Target, a secreted protein or lipoprotein from Streptomyces: MASSADPGAPLEAAYRKYWDEKVKAYGKASIEGTDLKKYAVAEAYTQAETEVKALKAKGLVATGKPVLAPTVTSVDTARKTPQGSLTDCTDISRWELVKQSSGQAVTLPKGRLTKYVTKVAAEKWYGHWVIVKVTPEDQAC

Starting minibinder, 63 residues: MEKFKYKRNKNFYELKVSPKASEDELELLFLIFKIFGLIIKPKEEVESSKVKRLAKKFGIEVI

The two are predicted to dock like this:
Amino acid sequence: MASSADPGAPLEAAYRKYWDEKVKAYGKASIEGTDLKKYAVAEAYTQAETEVKALKAKGLVATGKPVLAPTVTSVDTARKTPQGSLTDCTDISRWELVKQSSGQAVTLPKGRLTKYVTKVAAEKWYGHWVIVKVTPEDQAC
Amino acid sequence: MEKFKYKRNKNFYELKVSPKASEDELELLFLIFKIFGLIIKPKEEVESSKVKRLAKKFGIEVI
Repeated sequence: MASSADPGAPLEAAYRKYWDEKVKAYGKASIEGTDLKKYAVAEAYTQAETEVKALKAKGLVATGKPVLAPTVTSVDTARKTPQGSLTDCTDISRWELVKQSSGQAVTLPKGRLTKYVTKVAAEKWYGHWVIVKVTPEDQAC
Repeated sequence: MEKFKYKRNKNFYELKVSPKASEDELELLFLIFKIFGLIIKPKEEVESSKVKRLAKKFGIEVI
């Protein structure tokens, strides 16, 4: 059964696809050949674009992927442009940076918070949810 | 002497950047923090056009 009884399910699906495409882009340090543009706009897209370009310039790629636990917190379709929000418990403990040439891991800050709250803002454009802004918080979950 | 000093704030890390830190080193630091969801806010205590430019590039708030 499609998610017809849960208006948040399409938003959650779009968020998961946004991360799928982000993982692909960061894994090769290029947005080219991904569908990231389909699931991210505005700040969410430009921030990823900046980071990917910096990764490429430094000869770095990311490996692994986050484990996500999103909860949709609002869906407001009464607006001309529908608005949505979700909170994720984002686990990046298996998300790493490596040098593309050697596979050597980049040292990450010790004692970092690896499982944390992320606030996500989304909009529905032409019948599809897109991620507008992703804001990590320094709050464990 | 360390090039980057952190002070834990309630919801973010305050960062002091040594004048000895290169633009490339600072960019890598900002990139790492942004990719891994770590909230860093550099302090505006030293003439530091590179800190302001790179913070704007990565969407990092300067305090």

The binder's first helix lies against target Glu51, Ala54, Leu55 and Lys58 and reaches a hydrophobic patch around target Ile92, Trp95, Leu97 and Leu108. Its second helix meets target Thr50, and a strand approaches target Asp138.

All structures and binding effects here are computed, and would need confirming by experiment. Each mutant carries swaps in the binder and is compared with the reference, the best design so far.

Problem: Binder Asp24 forms a salt bridge with target Lys58, Ile32 grazes target Leu108, and Phe58 rests on target Thr50 and Ala54. Is a mutant with Asp24Glu, Ile32Leu and Phe58Lys expected to keep, gain or lose binding?

Solution: It is expected to lose heavily. No reliable complex emerges, so contacts cannot identify the cause.

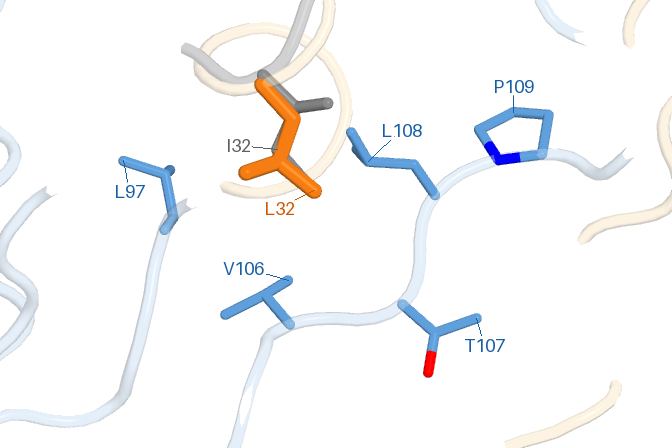
Ile32Leu near target Leu97, Val106 and Leu108, with the old side chain gray, the new orange and target residues blue. Dashes in these pictures mark polar contacts in a single prediction; the description keeps to bonds found in a majority of the models.

Problem: Binder Arg8 has no steady partner, Phe36 sits in the hydrophobic patch, and Lys57 touches target Thr50. Could Arg8Lys, Phe36Met and Lys57Tyr cost the binder some grip?

Solution: Yes, the predicted grip loosens. Met36 retains much of the patch but loses target Glu96 and a backbone hydrogen bond to target Tyr116, which may contribute.

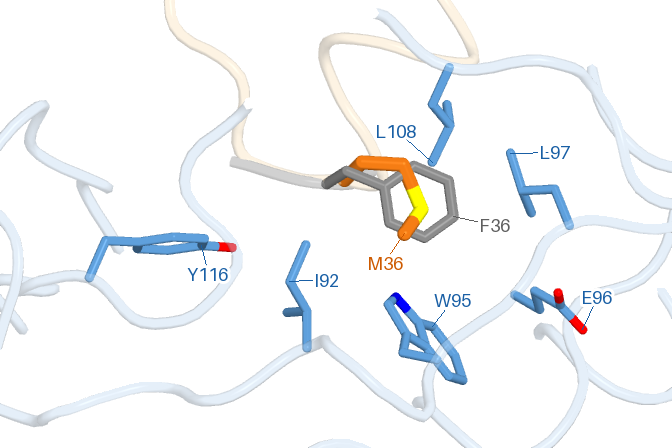
Phe36Met among target Ile92, Trp95, Glu96 and Tyr116.

Problem: Binder Leu31 lies against target Glu51, Ala54 and Leu55, and Phe58 against target Thr50 and Ala54. Do Leu31Ile and Phe58Tyr impair binding?

Solution: Yes, modelled binding is impaired. Tyr58 keeps the same partners, while Ile31 trades target Glu51 and Leu55 for Lys58. Branching nearer the backbone probably fits this surface less well.

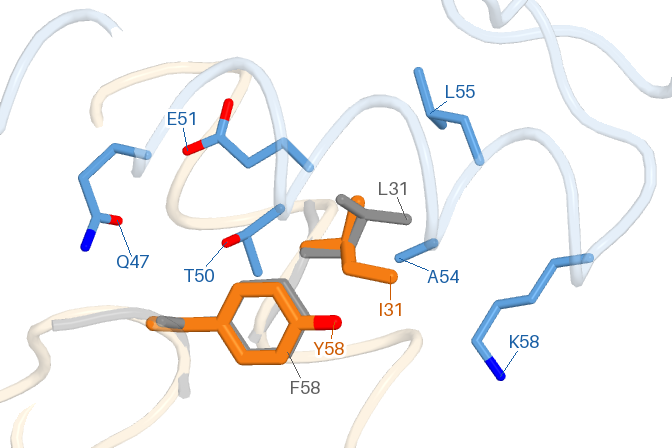
Leu31Ile and Phe58Tyr beside target Thr50, Glu51, Ala54 and Leu55.

Problem: Binder Arg8 lacks a steady contact, Leu28 touches target Lys58, and Leu31 covers target Ala54 and Leu55. Should Arg8Glu, Leu28Val and Leu31Phe preserve, raise or lower binding?

Solution: A large loss is predicted, with no dependable placement of the binder. A ring at 31 may crowd the target helix, though the other swaps could also matter.

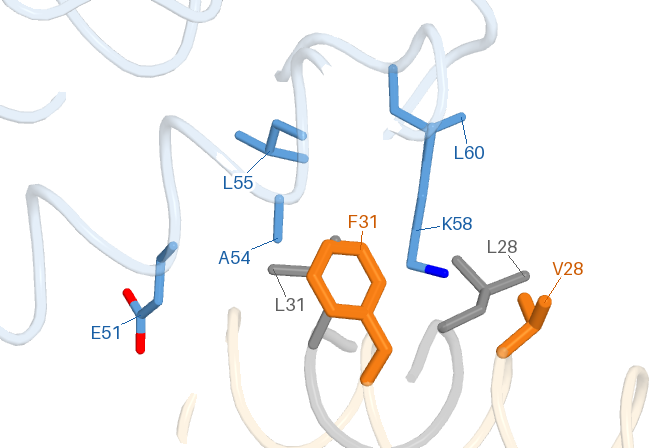
Leu31Phe and Leu28Val near target Ala54, Leu55 and Lys58.

Problem: Binder Tyr13 has no lasting contact, Glu27 pairs with target Lys58, and Phe58 meets target Thr50 and Ala54. Could Tyr13Trp, Glu27Asp and Phe58Tyr weaken the grip?

Solution: No, the computed grip tightens, and this mutant becomes the reference. Trp13 reaches target Gly111, Asp27 keeps the salt bridge, Tyr58 keeps its partners, and binder Leu31 adds target Lys58. The larger ring at 13 or the shorter acid may improve the fit, but neither is tested alone.

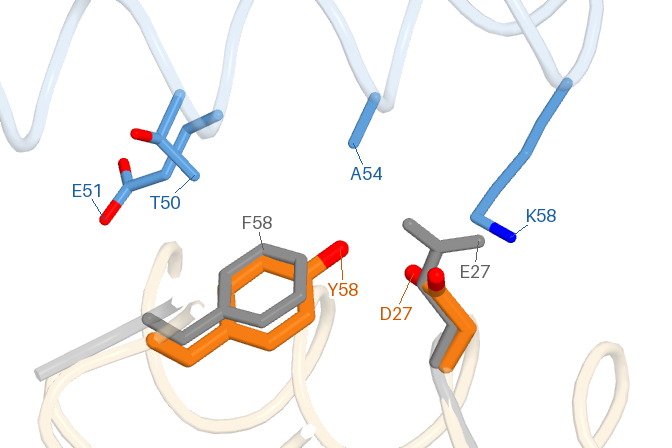
Phe58Tyr and Glu27Asp beside target Thr50, Ala54 and Lys58.

Problem: In this reference, binder Arg8 forms a salt bridge with target Asp138, which also hydrogen-bonds to the backbone of binder loop residue Phe12. Is binding kept, gained or lost with Arg8Gln and Phe12Pro?

Solution: Much is expected to be lost. Gln8 touches Asp138 without pairing charges, and Pro12 makes no steady contact. Proline has no backbone hydrogen to donate, so the cost plausibly comes from losing both polar links.

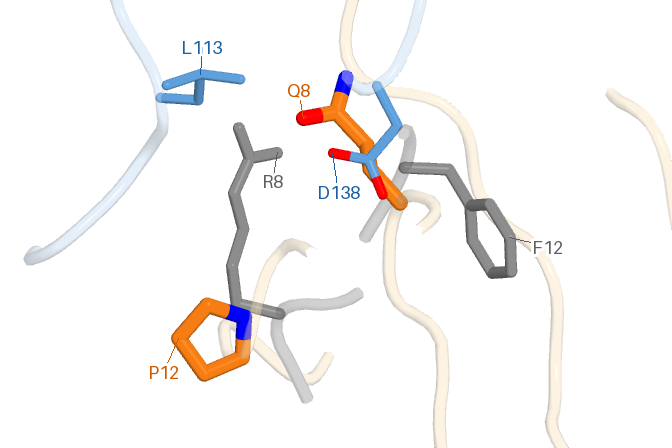
Arg8Gln and Phe12Pro near target Leu113 and Asp138, with the old binder laid onto the new pose.

Problem: Binder Ile32 skims the hydrophobic patch, Phe36 occupies it, and Gly37 grazes target Tyr116 and Pro136. Do Ile32Gln, Phe36Leu and Gly37Ala impair binding?

Solution: Yes, predicted binding suffers. Gln32 settles on target Leu97 and Val106, and Ala37 on target Tyr116 and Pro136, but Leu36 retains only target Ile92. The added contacts apparently cannot replace the ring's broad coverage.

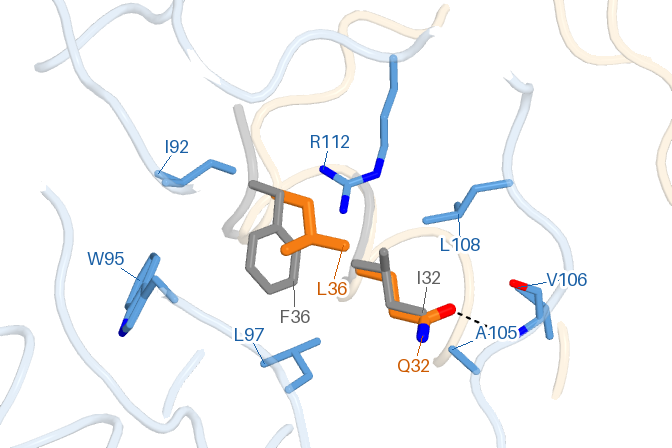
Phe36Leu and Ile32Gln among target Ile92, Trp95, Leu97 and Val106.

Problem: Binder Leu31 lies along the target helix, Ile32 brushes target Leu108, and Phe33 rests on target Pro109. Could Leu31His, Ile32Phe and Phe33Arg cost some grip?

Solution: Yes, the modelled grip loosens sharply, leaving no trustworthy complex. Added polarity and bulk may disrupt this hydrophobic stretch of the binder.

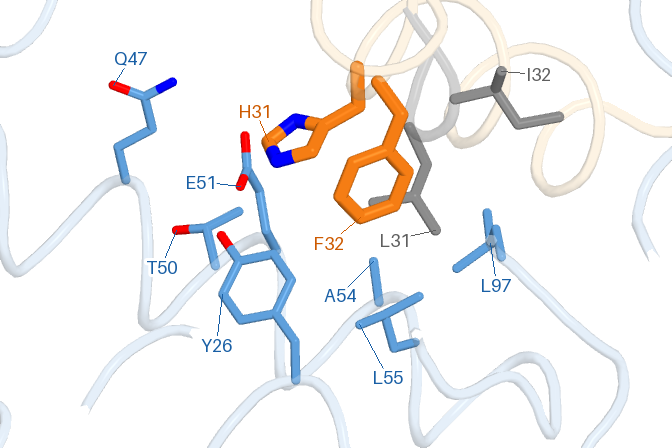
Ile32Phe and Leu31His near target Glu51, Leu55 and Leu97.

Problem: Binder Leu28 contacts target Lys58, and Ile32 lightly touches target Leu97 and Val106. Would Leu28Arg and Ile32Lys maintain, strengthen or weaken binding?

Solution: Binding is expected to weaken greatly, and no convincing pose appears. Positive charges probably sit poorly beside a lysine and a nonpolar surface.

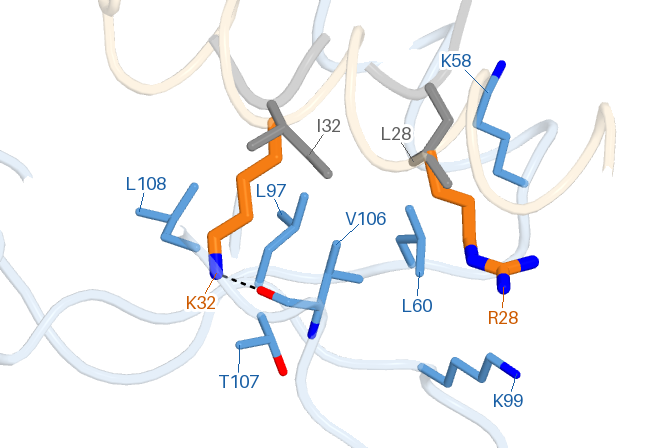
Ile32Lys and Leu28Arg near target Lys58, Leu60, Leu97 and Lys99.

Problem: Binder Asp27 pairs with target Lys58, and Phe36 nestles against target Trp95 and Leu97. Do Asp27Asn and Phe36Tyr impair binding?

Solution: Yes, severely, in the prediction. Tyr36 adds hydrogen bonds to the backbone of both target residues, while neutral Asn27 touches Lys58 without a salt bridge. The new bonds may not repay the lost charge pair and the cost of stripping water from a hydroxyl.

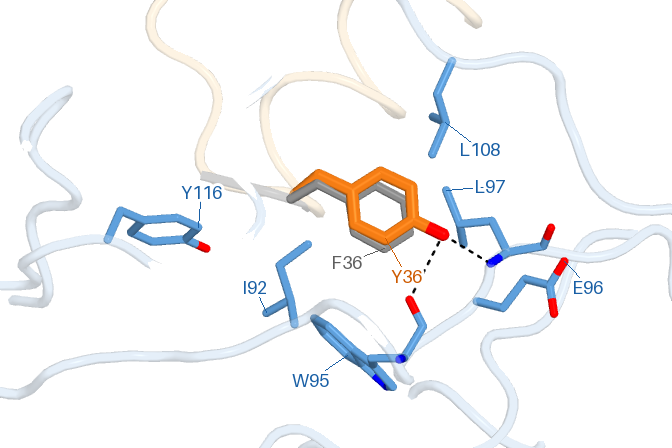
Phe36Tyr among target Ile92, Trp95, Leu97 and Tyr116.

Problem: Binder Ile32 grazes target Leu97 and Leu108, and Phe33 leans on target Pro109. Could Ile32Thr and Phe33Glu loosen the grip?

Solution: Yes, the computed grip is far weaker, although Thr32 meets both leucines and Glu33 pairs with target Arg112. Binder Leu38, Ile39 and Lys57 each lose a contact, suggesting that the more polar helix seats less well.

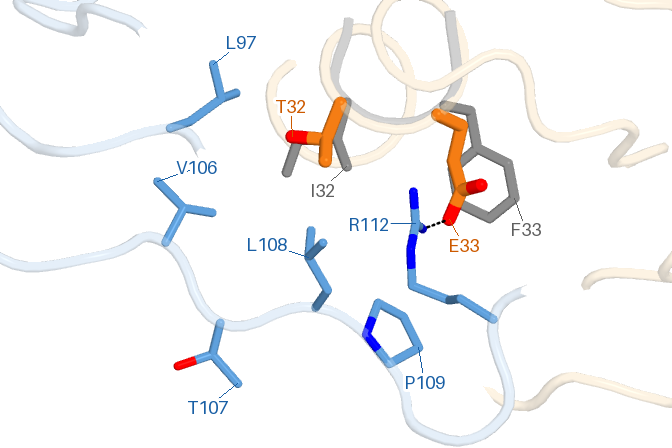
Ile32Thr and Phe33Glu near target Leu97, Leu108, Pro109 and Arg112.

Problem: Binder Arg8 and Asp27 form salt bridges with target Asp138 and Lys58, respectively. Does a mutant with Arg8His and Asp27Gly keep, gain or lose binding?

Solution: It is predicted to lose binding. His8 touches target Gly111, and Gly27 scarcely reaches Lys58. New hydrogen bonds from binder Asn11 to target Glu137 and Asp138 seem insufficient to replace both bridges.

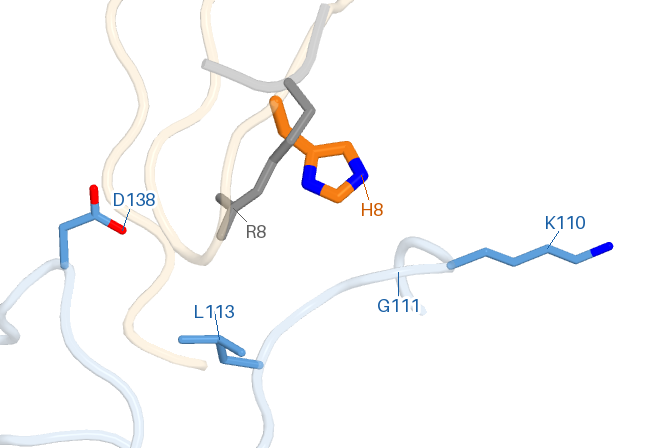
Arg8His near target Gly111, Leu113 and Asp138.

Problem: Binder Asp27 pairs with target Lys58, Leu31 covers target Ala54 and Leu55, and Lys34 skims target Gln47 and Glu51. Do Asp27Trp, Leu31Ser and Lys34Thr impair binding?

Solution: Yes, modelled binding falls steeply, with no reliable arrangement of the pair. Removing a charge and a hydrophobic side chain together probably undermines the hold on the target helix.

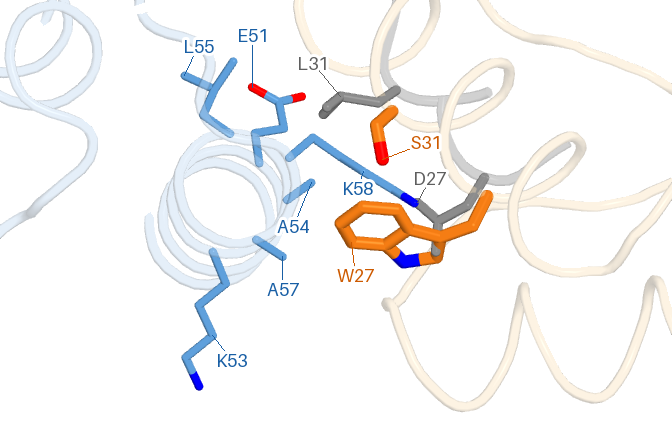
Asp27Trp and Leu31Ser beside target Ala54, Leu55 and Lys58.

Problem: Binder Phe36 occupies the hydrophobic patch, Leu38 touches target Pro109 and Arg112, and Ile39 meets target Pro136. Could Phe36His, Leu38Met and Ile39Pro cost some grip?

Solution: No, the predicted grip stays about the same, and the reference is unchanged. His36 keeps target Ile92, Leu108 and Tyr116, Met38 keeps its partners, and Pro39 shifts to target Glu137 and Asp138. New hydrogen bonds from binder Trp13 and Lys34 may offset reduced packing at 36.

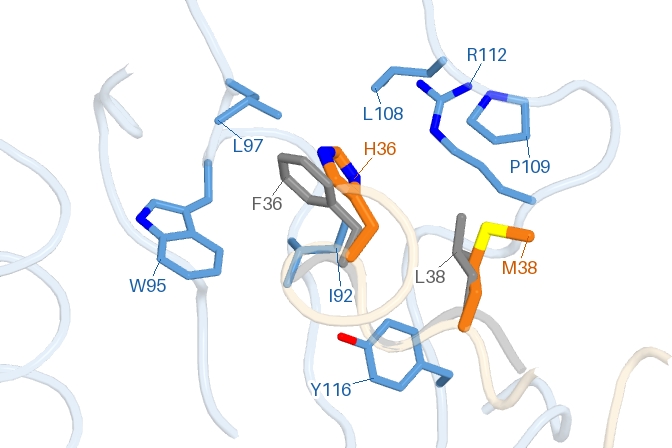
Phe36His and Leu38Met among target Ile92, Leu108, Pro109 and Arg112.

Problem: Binder Leu28 touches target Lys58, and Ile39 touches target Pro136. Is binding kept, gained or lost with Leu28Phe and Ile39Val?

Solution: A gain is expected, and this mutant becomes the reference. Phe28 spans target Lys58, Leu60 and Val106, while Val39 moves to target Glu137 and Asp138. The ring plausibly helps by covering more nonpolar surface, though Val39 may share the credit.

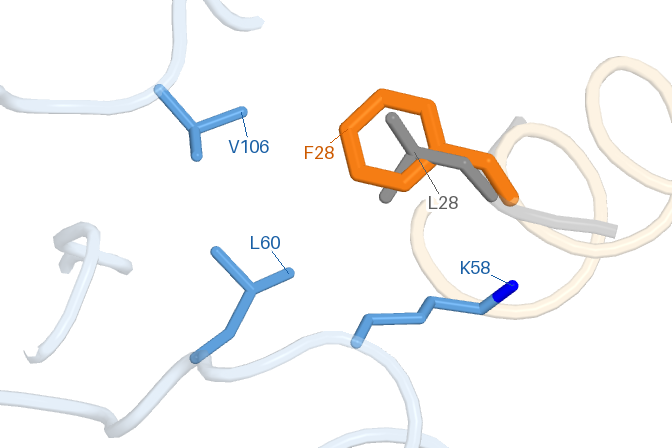
Leu28Phe beside target Lys58, Leu60 and Val106.

Problem: Binder Phe12 bonds through its backbone to target Asp138, Phe28 reaches target Leu60 and Val106, and Phe36 sits in the patch. Do Phe12Gly, Phe28Leu and Phe36Tyr impair binding?

Solution: Yes, computed binding declines. Gly12 keeps the bond and Tyr36 again bonds to the target backbone, but Leu28 reaches only target Lys58. This is consistent with a useful ring at 28, without isolating its effect.

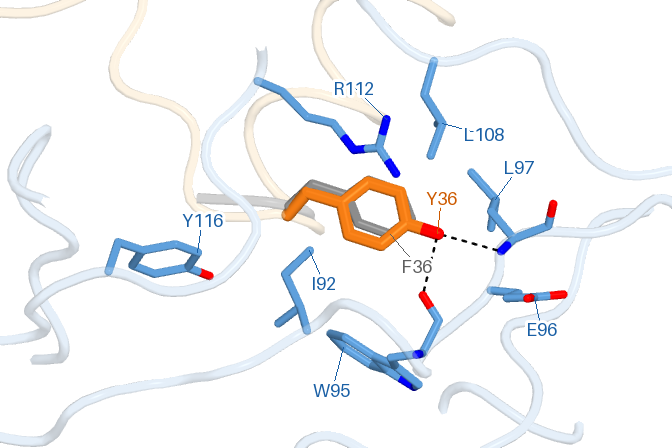
Phe36Tyr near target Trp95, Glu96, Leu97 and Leu108.

Problem: Binder Phe12 bonds to target Asp138, Ile32 now rests on target Leu108 and Pro109, and Lys57 meets target Thr50. Could Phe12His, Ile32Val and Lys57Gln weaken the grip?

Solution: Yes, the predicted grip loosens greatly. His12 preserves the backbone bond, but Val32 and Gln57 only graze the target, and binder Tyr58 loses target Ala54. Poorer packing along both binder helices is a likely cause.

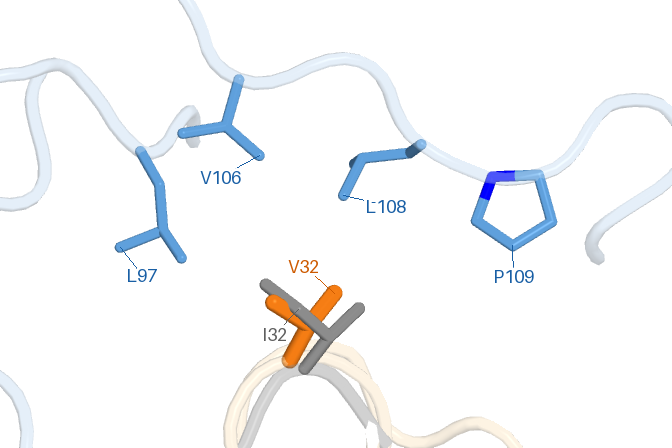
Ile32Val near target Leu97, Leu108 and Pro109.

The best design overall carries Tyr13Trp, Glu27Asp, Leu28Phe, Ile39Val and Phe58Tyr: MEKFKYKRNKNFWELKVSPKASEDELDFLFLIFKIFGLVIKPKEEVESSKVKRLAKKYGIEVI

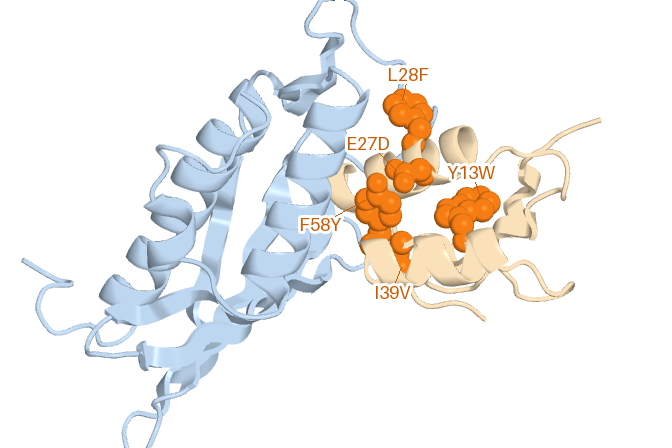
The final complex, with the target pale blue, the binder pale orange and side chains changed from the start as orange spheres.

The predictions favor a hydrophobic face on the binder's first helix: Phe28 reaching target Leu60 and Val106, Leu31 against the target helix, Ile32 beside target Leu108, and Phe36 with the never-varied Ile35 on target Trp95 and Leu97. Around it, they favor an acid at binder position 27 for target Lys58, and binder Arg8 plus a backbone donor at 12 for target Asp138. Binder Leu38, Val39, Lys57 and Tyr58 supply packing at the edges.

They disfavor mutants that put proline at binder position 12, place positive charges at 28 and 32, remove the salt bridges, or replace Leu31 or Ile32, even conservatively. At 36, histidine is tolerated in one combination, whereas methionine, leucine and tyrosine appear only in mutants predicted to bind less well. Because every mutant combines swaps, these preferences for single positions remain inferences.